The target is a glutaredoxin family protein from Caballeronia: MTSASGAPFVLYGRAWCHLCEDMRAELEPIAAHHGKAIEWIDIDEDPLLEARYDERVPVLTLDGVELCQYRLDPRAVYAALGAREP

The starting binder is a nanobody of 119 residues: QVQLQESGGGLVQPGGSLRLSCAASGFPFSNYDMYWVRQAPEKGLEWVSTIEASDGSTYYKDSVKGRFTVSRDNAKNTLYLQMNSLKPEDAAQYYCATLDLTNGPKEYRGQGTQVTVSS

This is the structural model for those sequences.
């Protein structure tokens, strides 16, 4: 298990969400390469998170900054990591 | 330290009105989305309303639309909820809340104010 360096990516999603599963799967190799953990958060378990993210999931953040929603945006992810997209 | 203090609850008859206030301190209030949530006895916490910091957009749970109005006064660091046409199902402990997303989601809530609706 790669040790996380700095704050993890936070991926807001919900169960039975195909787009959420797709974003997580696409993010996983990028996060692993850069030593970043991914924290998965089910918004349906917290009414404030549900209120904020309902109909917007999946939403990916780093350090509280929203990077993308619905589909992974690799350009935004690499920019947040301070890296160039391959 | 984040502090949120609700007030304005009380006993009201069905069809009545109440105005709740939430005094905020310990954070840059004008930069944070604010929420009203409520909890009836033996029930989970339920979202009621949101007001966004960015443009003041407001959102409401369907069952309160047209009856409740959320507003904020950034100069006074105060959040408001105007509740009109109150129904027995609106009776609950009402809380104001905010989220700090910088280090993962962290929720802050006040102590709450009780709203009771009875004939």
């Amino acid at each position: 298990m790669t040790s996380a360096s700095g704050a993890p990516f936070v991926l807001y999603g919900r169960a039975w969400c195909h787009l959420c599963e797709d974003m997580r799967a696409e993010l996983e190799p990028i996060a692993a390469h850069h030593g970043k953990a991914i924290e998965w958060i089910d918004i349906d378990e917290d009414p404030l998170l549900e209120a904020r993210y309902d109909e917007r999931v999946p939403v990916l953040t780093l350090d509280g900054v929203e990077l993308c929603q619905y589909r992974l945006d690799p350009r935004a992810v690499y920019a947040a990591l301070g890296a160039r997209e391959p | 330290q984040v502090q949120l203090q609700e007030s304005g609850g009380g006993l009201v008859q069905p069809g009545g009105s109440l105005r709740l206030s939430c005094a905020a301190s310990g954070f840059p209030f004008s930069n944070y989305d604010m929420y009203w949530v409520r909890q009836a006895p033996e029930k989970g916490l339920e979202w009621v309303s949101t007001i966004e910091a960015s443009d003041g957009s407001t959102y409401y749970k369907d069952s309160v639309k047209g009856r409740f109005t959320v507003s904020r006064d950034n100069a006074k660091n105060t959040l408001y909820l105007q509740m009109n046409s109150l129904k027995p199902e609106d009776a609950a402990q009402y809380y104001c809340a905010t989220l700090d997303l910088t280090n993962g989601p962290k929720e802050y809530r006040g102590q709450g104010t009780q709203v009771t609706v009875s004939s």

The site of interest on the target includes the helical residues P47, L48, L49, A51, R52 and Y53, the strand residues V10, Y12, E39 and I41, and the loop residues P8, D46, D63 and G64. Numbering runs sequentially along each chain, without an antibody scheme. Every structure and binding effect here is a model prediction, not an experimental finding.

Each round makes one mutation in the parent sequence, meaning the best design so far. At the outset, the model cannot place the nanobody on the target with confidence.

Problem: Would L to H at position 101, in the binder's CDR3 loop, be preferred over the starting sequence for engaging the target?

Solution: No, the starting sequence is predicted to bind better. Histidine puts a polar ring in place of a greasy side chain, but neither version docks reliably, so contacts cannot explain the difference. L101 stays.

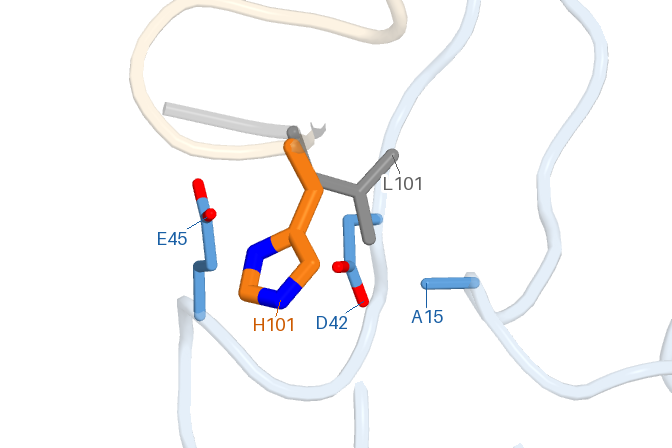
L to H at position 101 near target A15, D42 and E45, with the old side chain in gray, the new one in orange and target residues in blue. Only one of the repeated predictions is pictured each time, with dashes for its possible hydrogen bonds; only those that persist from model to model count as bonds in the text.

Problem: In the model, does P to Y at position 105 of CDR3 tighten or loosen the complex?

Solution: It loosens the modelled complex, and P105 is kept. Proline restricts the backbone, so losing it may leave the loop floppier. With no settled placement for either binder, that is only a guess.

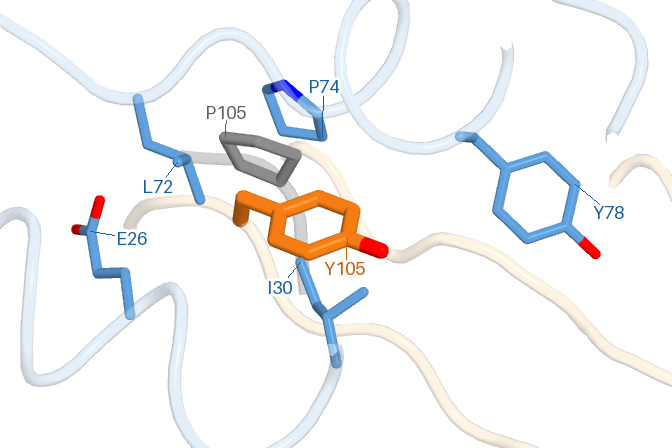
P to Y at position 105, with target E26, I30, L72, P74 and Y78.

Problem: If E to F at position 107 went into CDR3, would the complex be more or less stable?

Solution: Less stable, by prediction. Trading a negative charge for a large aromatic ring leaves the binding geometry as uncertain as before, and the mutation is dropped.

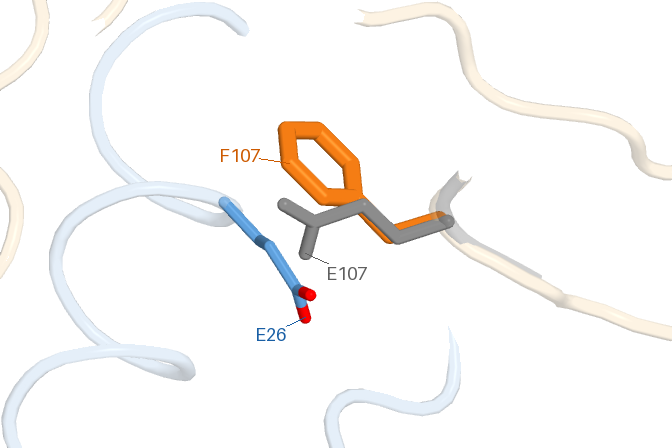
E to F at position 107, with target E26.

Problem: Would D to R at position 33, in CDR1, engage the target better than the parent sequence?

Solution: No, the parent is expected to bind better. The mutation reverses a charge and lengthens the side chain, but there is no dependable interface from which to read a cause. D33 remains.

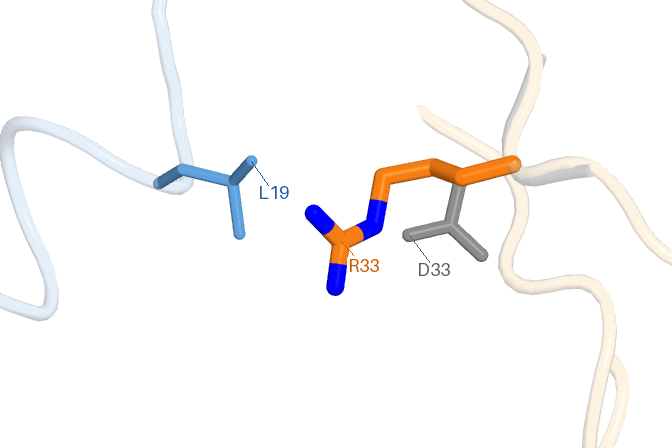
D to R at position 33, with target L19.

Problem: Does L to Y at position 101 tighten or loosen the modelled complex?

Solution: It loosens it in the model. Tyrosine, like histidine, is a ring that fares worse than leucine here, again with no trustworthy contacts to say why. The starting sequence is still the parent.

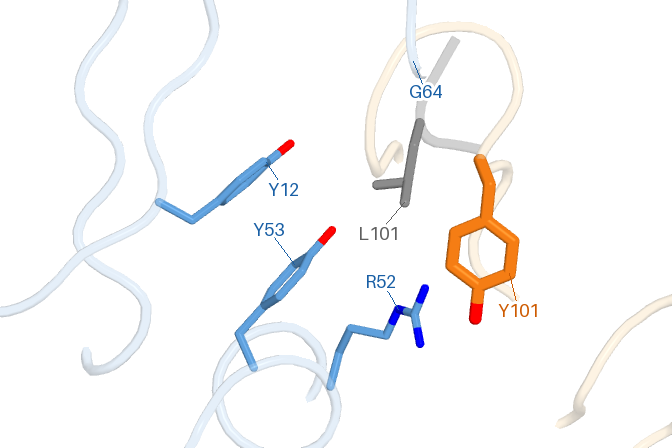
L to Y at position 101, with target Y12, R52, Y53 and G64.

Problem: With G to I at position 104 in CDR3, would the complex be more or less stable?

Solution: Far more stable, the model predicts. The nanobody now takes up a well-defined position, with I104 resting against target P8 and E39. Glycine has no side chain to offer, whereas isoleucine can cover a proline ring and the hydrocarbon stem of a glutamate. Its branching may also steady the loop. This variant becomes the parent sequence.

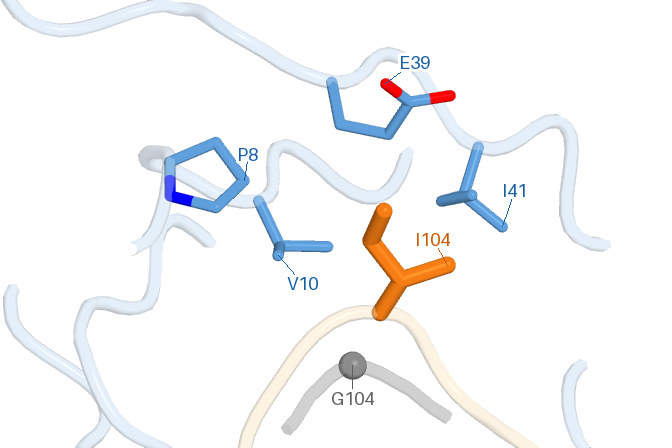
G to I at position 104, with target P8, V10, E39 and I41.

Problem: Would I to N at position 104 be preferred over this parent?

Solution: No, the parent is predicted to bind far better. Where isoleucine lies against target P8 and E39, asparagine leaves the model unsure how the proteins meet. The two are broadly similar in size, which suggests that nonpolar surface matters and that simply replacing glycine is not enough. I104 stays.

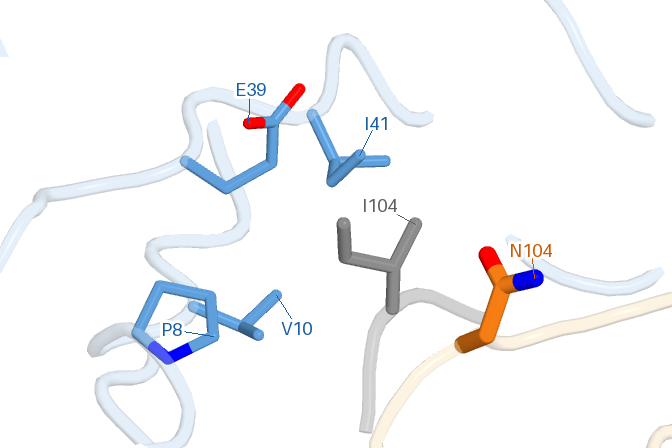
I to N at position 104, with target P8, V10, E39 and I41.

Problem: In the model, does L to D at position 99 of CDR3 tighten or loosen the complex?

Solution: It loosens the modelled complex greatly. Binder L99 nestles against target L48 and L49 in a small leucine cluster, and with aspartate there is no longer a clear binding mode. Burying a charge among leucines probably costs it its water with nothing in return. L99 is retained.

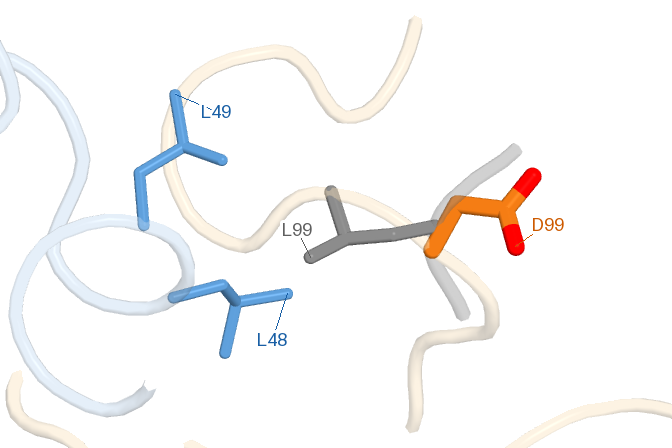
L to D at position 99, with target L48 and L49.

Problem: If N to G at position 103 went into CDR3, would the complex be more or less stable?

Solution: More stable, by prediction. N103 only grazes target A7, P8, V10 and Y12, and glycine just brushes V10 and Y12, so no new contact explains the gain. Glycine may let the loop turn more comfortably beside I104, or spare a polar group an awkward spot. G103 joins I104 in the parent sequence.

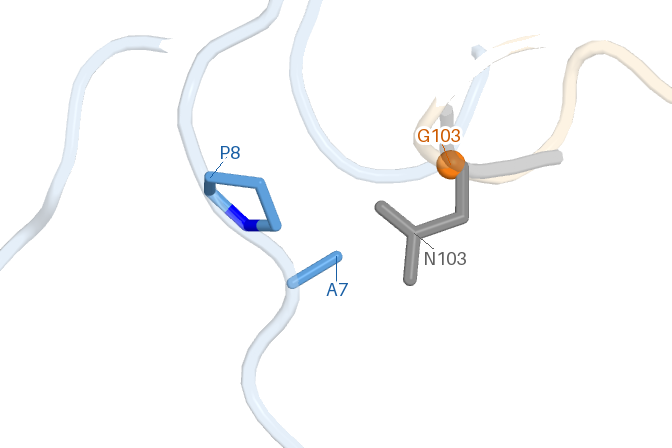
N to G at position 103, with target A7 and P8.

Problem: Would Y to W at position 35, in CDR1, be preferred for engaging the target?

Solution: No, the parent has the better predicted binding and keeps Y35. Both rings lean on target L48, but with tryptophan, binder A97 gains contact with that leucine while binder V37 loses it. The bulkier ring may shift the fit around L48, though these contacts alone do not account for the decline.

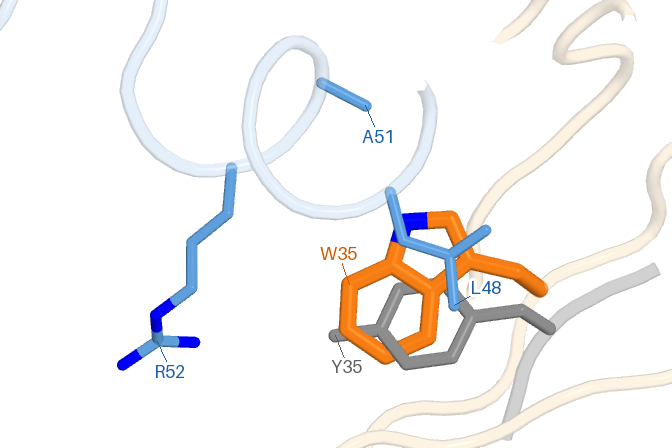
Y to W at position 35, with target L48, A51 and R52.

Problem: Does E to S at position 107 tighten or loosen the modelled complex?

Solution: It tightens it in the model. E107 touches target L48 but holds its negative charge close to target D46. Serine replaces that likely repulsion with a hydrogen bond to D46, while binder A97 takes over from V37 against L48. Phenylalanine also removes the charge yet fares worse in the starting sequence, so being small and polar seems to count too. S107 is carried forward.

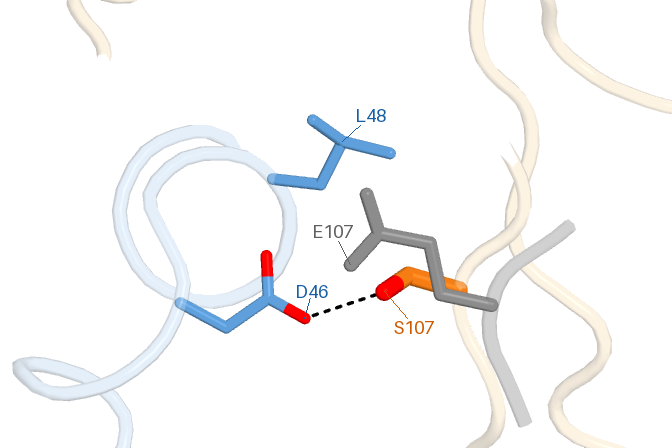
E to S at position 107, with target D46 and L48.

Problem: With N to S at position 31 in CDR1, would the complex be more or less stable?

Solution: About equally stable, as computed. Neither residue makes lasting contact with the target, so exchanging one small polar group for another probably has little to act on. The parent sequence is unchanged.

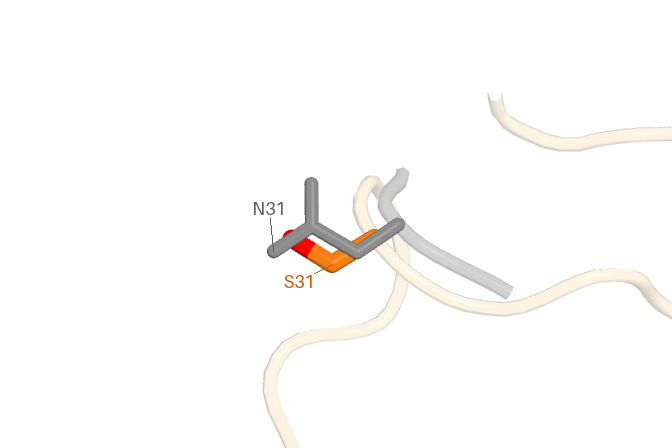
N to S at position 31, with no target residue near enough to draw.

Problem: Would L to N at position 101 be preferred over the parent sequence?

Solution: No, neither is predicted to bind better. L101 lies along target R52, whereas asparagine hydrogen bonds to target Y53. Meanwhile binder L99 gives up target L48 for R52, and binder D33 loses its salt bridge to R52. The gains and losses appear to cancel, so a tie can hide real rearrangement. L101 stays.

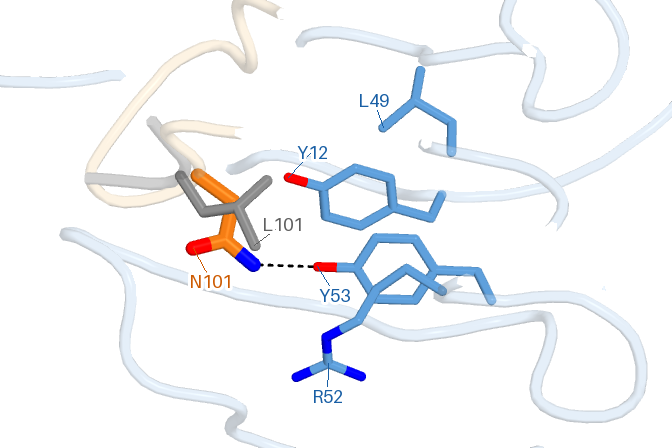
L to N at position 101, with target Y12, L49, R52 and Y53.

Problem: In the model, does I to H at position 104 tighten or loosen the complex?

Solution: It loosens the modelled complex and is set aside. Histidine still sits against target E39 and adds a hydrogen bond to it. However, the contact with target P8 goes, as does the backbone hydrogen bond between binder T102 and target G64. The new bond apparently cannot repay those losses.

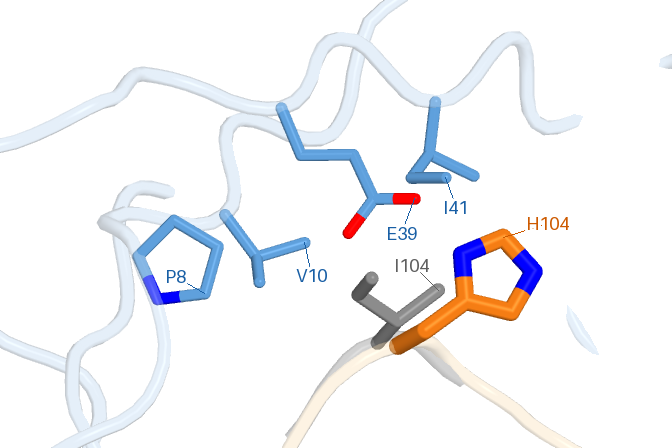
I to H at position 104, with target P8, V10, E39 and I41.

Problem: If L to F at position 99 went into the binder, would the complex be more or less stable?

Solution: Much less stable, the model predicts. Leucine fits against target L48 and L49, but with phenylalanine the nanobody cannot be placed reliably. Since both a charged residue and a larger hydrophobic one fail here, the spot seems to select for shape as well as greasiness. The parent keeps L99.

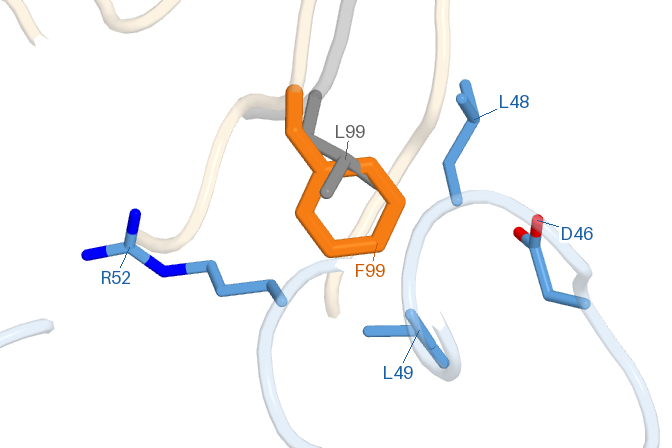
L to F at position 99, with target D46, L48, L49 and R52.

Problem: Would Y to D at position 35 engage the target better than the parent?

Solution: No, the parent is expected to bind far better. Aspartate still touches target L48, as tyrosine does, so the explanation probably lies in the quality of that contact. A short, charged group is a poor substitute for a broad ring against leucine. Y35 remains.

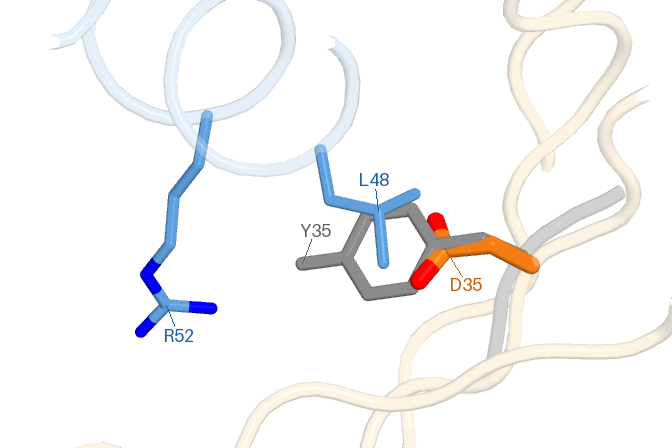
Y to D at position 35, with target L48 and R52.

Problem: Does I to F at position 104 tighten or loosen the modelled complex?

Solution: It loosens it sharply in the model, so I104 stays. Phenylalanine keeps target E39 and reaches I41 but, like histidine, loses P8. Taken with glycine and asparagine, this suggests that the position needs a compact aliphatic side chain able to meet the proline.

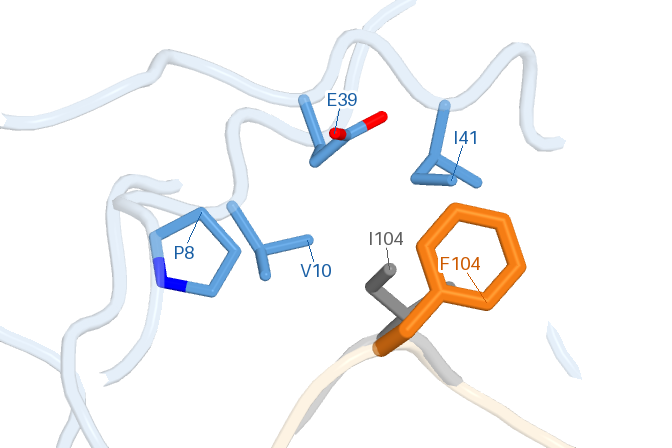
I to F at position 104, with target P8, V10, E39 and I41.

Problem: With T to L at position 102 in CDR3, would the complex be more or less stable?

Solution: Far less stable, by prediction. T102 forms a backbone-to-backbone hydrogen bond with target G64, and the leucine variant has no clear docking position. Leucine has the same backbone groups, so the effect is presumably indirect: threonine may shape the loop, or leucine may be too bulky. T102 is kept.

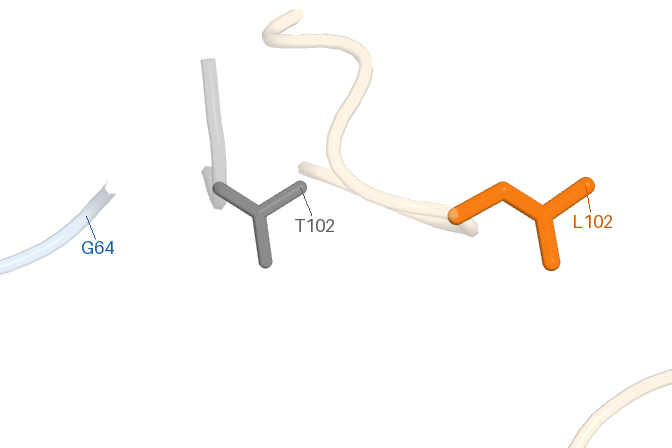
T to L at position 102, with target G64.

The best design overall combines N to G at position 103, G to I at position 104 and E to S at position 107. It has a confidently modelled interface and is predicted to bind far better than the starting nanobody.

Its sequence is: QVQLQESGGGLVQPGGSLRLSCAASGFPFSNYDMYWVRQAPEKGLEWVSTIEASDGSTYYKDSVKGRFTVSRDNAKNTLYLQMNSLKPEDAAQYYCATLDLTGIPKSYRGQGTQVTVSS

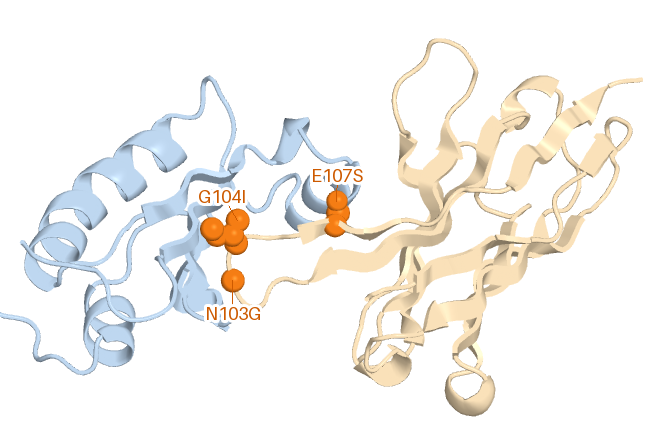
The whole final complex, with the target in pale blue, the binder in pale orange and the side chains that differ from the start as orange spheres.

So what does this target want? The predictions favor a close hydrophobic fit around its helical patch. Binder Y35, A97 and L99 gather around target L48, with L99 also meeting L49, while framework residues L45 and W47 cover target P47 and A51 respectively. Tyrosine at 35 and leucine at 99 each beat both an acid and a larger aromatic residue.

Toward the target's strands, the predictions favor a CDR3 with threonine at 102 for the backbone bond to G64, glycine at 103, and a branched aliphatic residue at 104 against P8 and E39. Binder P105 completes this stretch by resting on target Y12, I41 and L49. Among the polar contacts, binder D33 pairs with target R52, and a small hydrogen-bonding residue at 107 suits target D46. Position 101 accepts leucine or asparagine, and position 31 asparagine or serine.

The predictions argue against charge facing the target's leucines, an acid beside its D46, extra bulk at binder positions 35, 99 and 102, and polar or aromatic side chains at 104.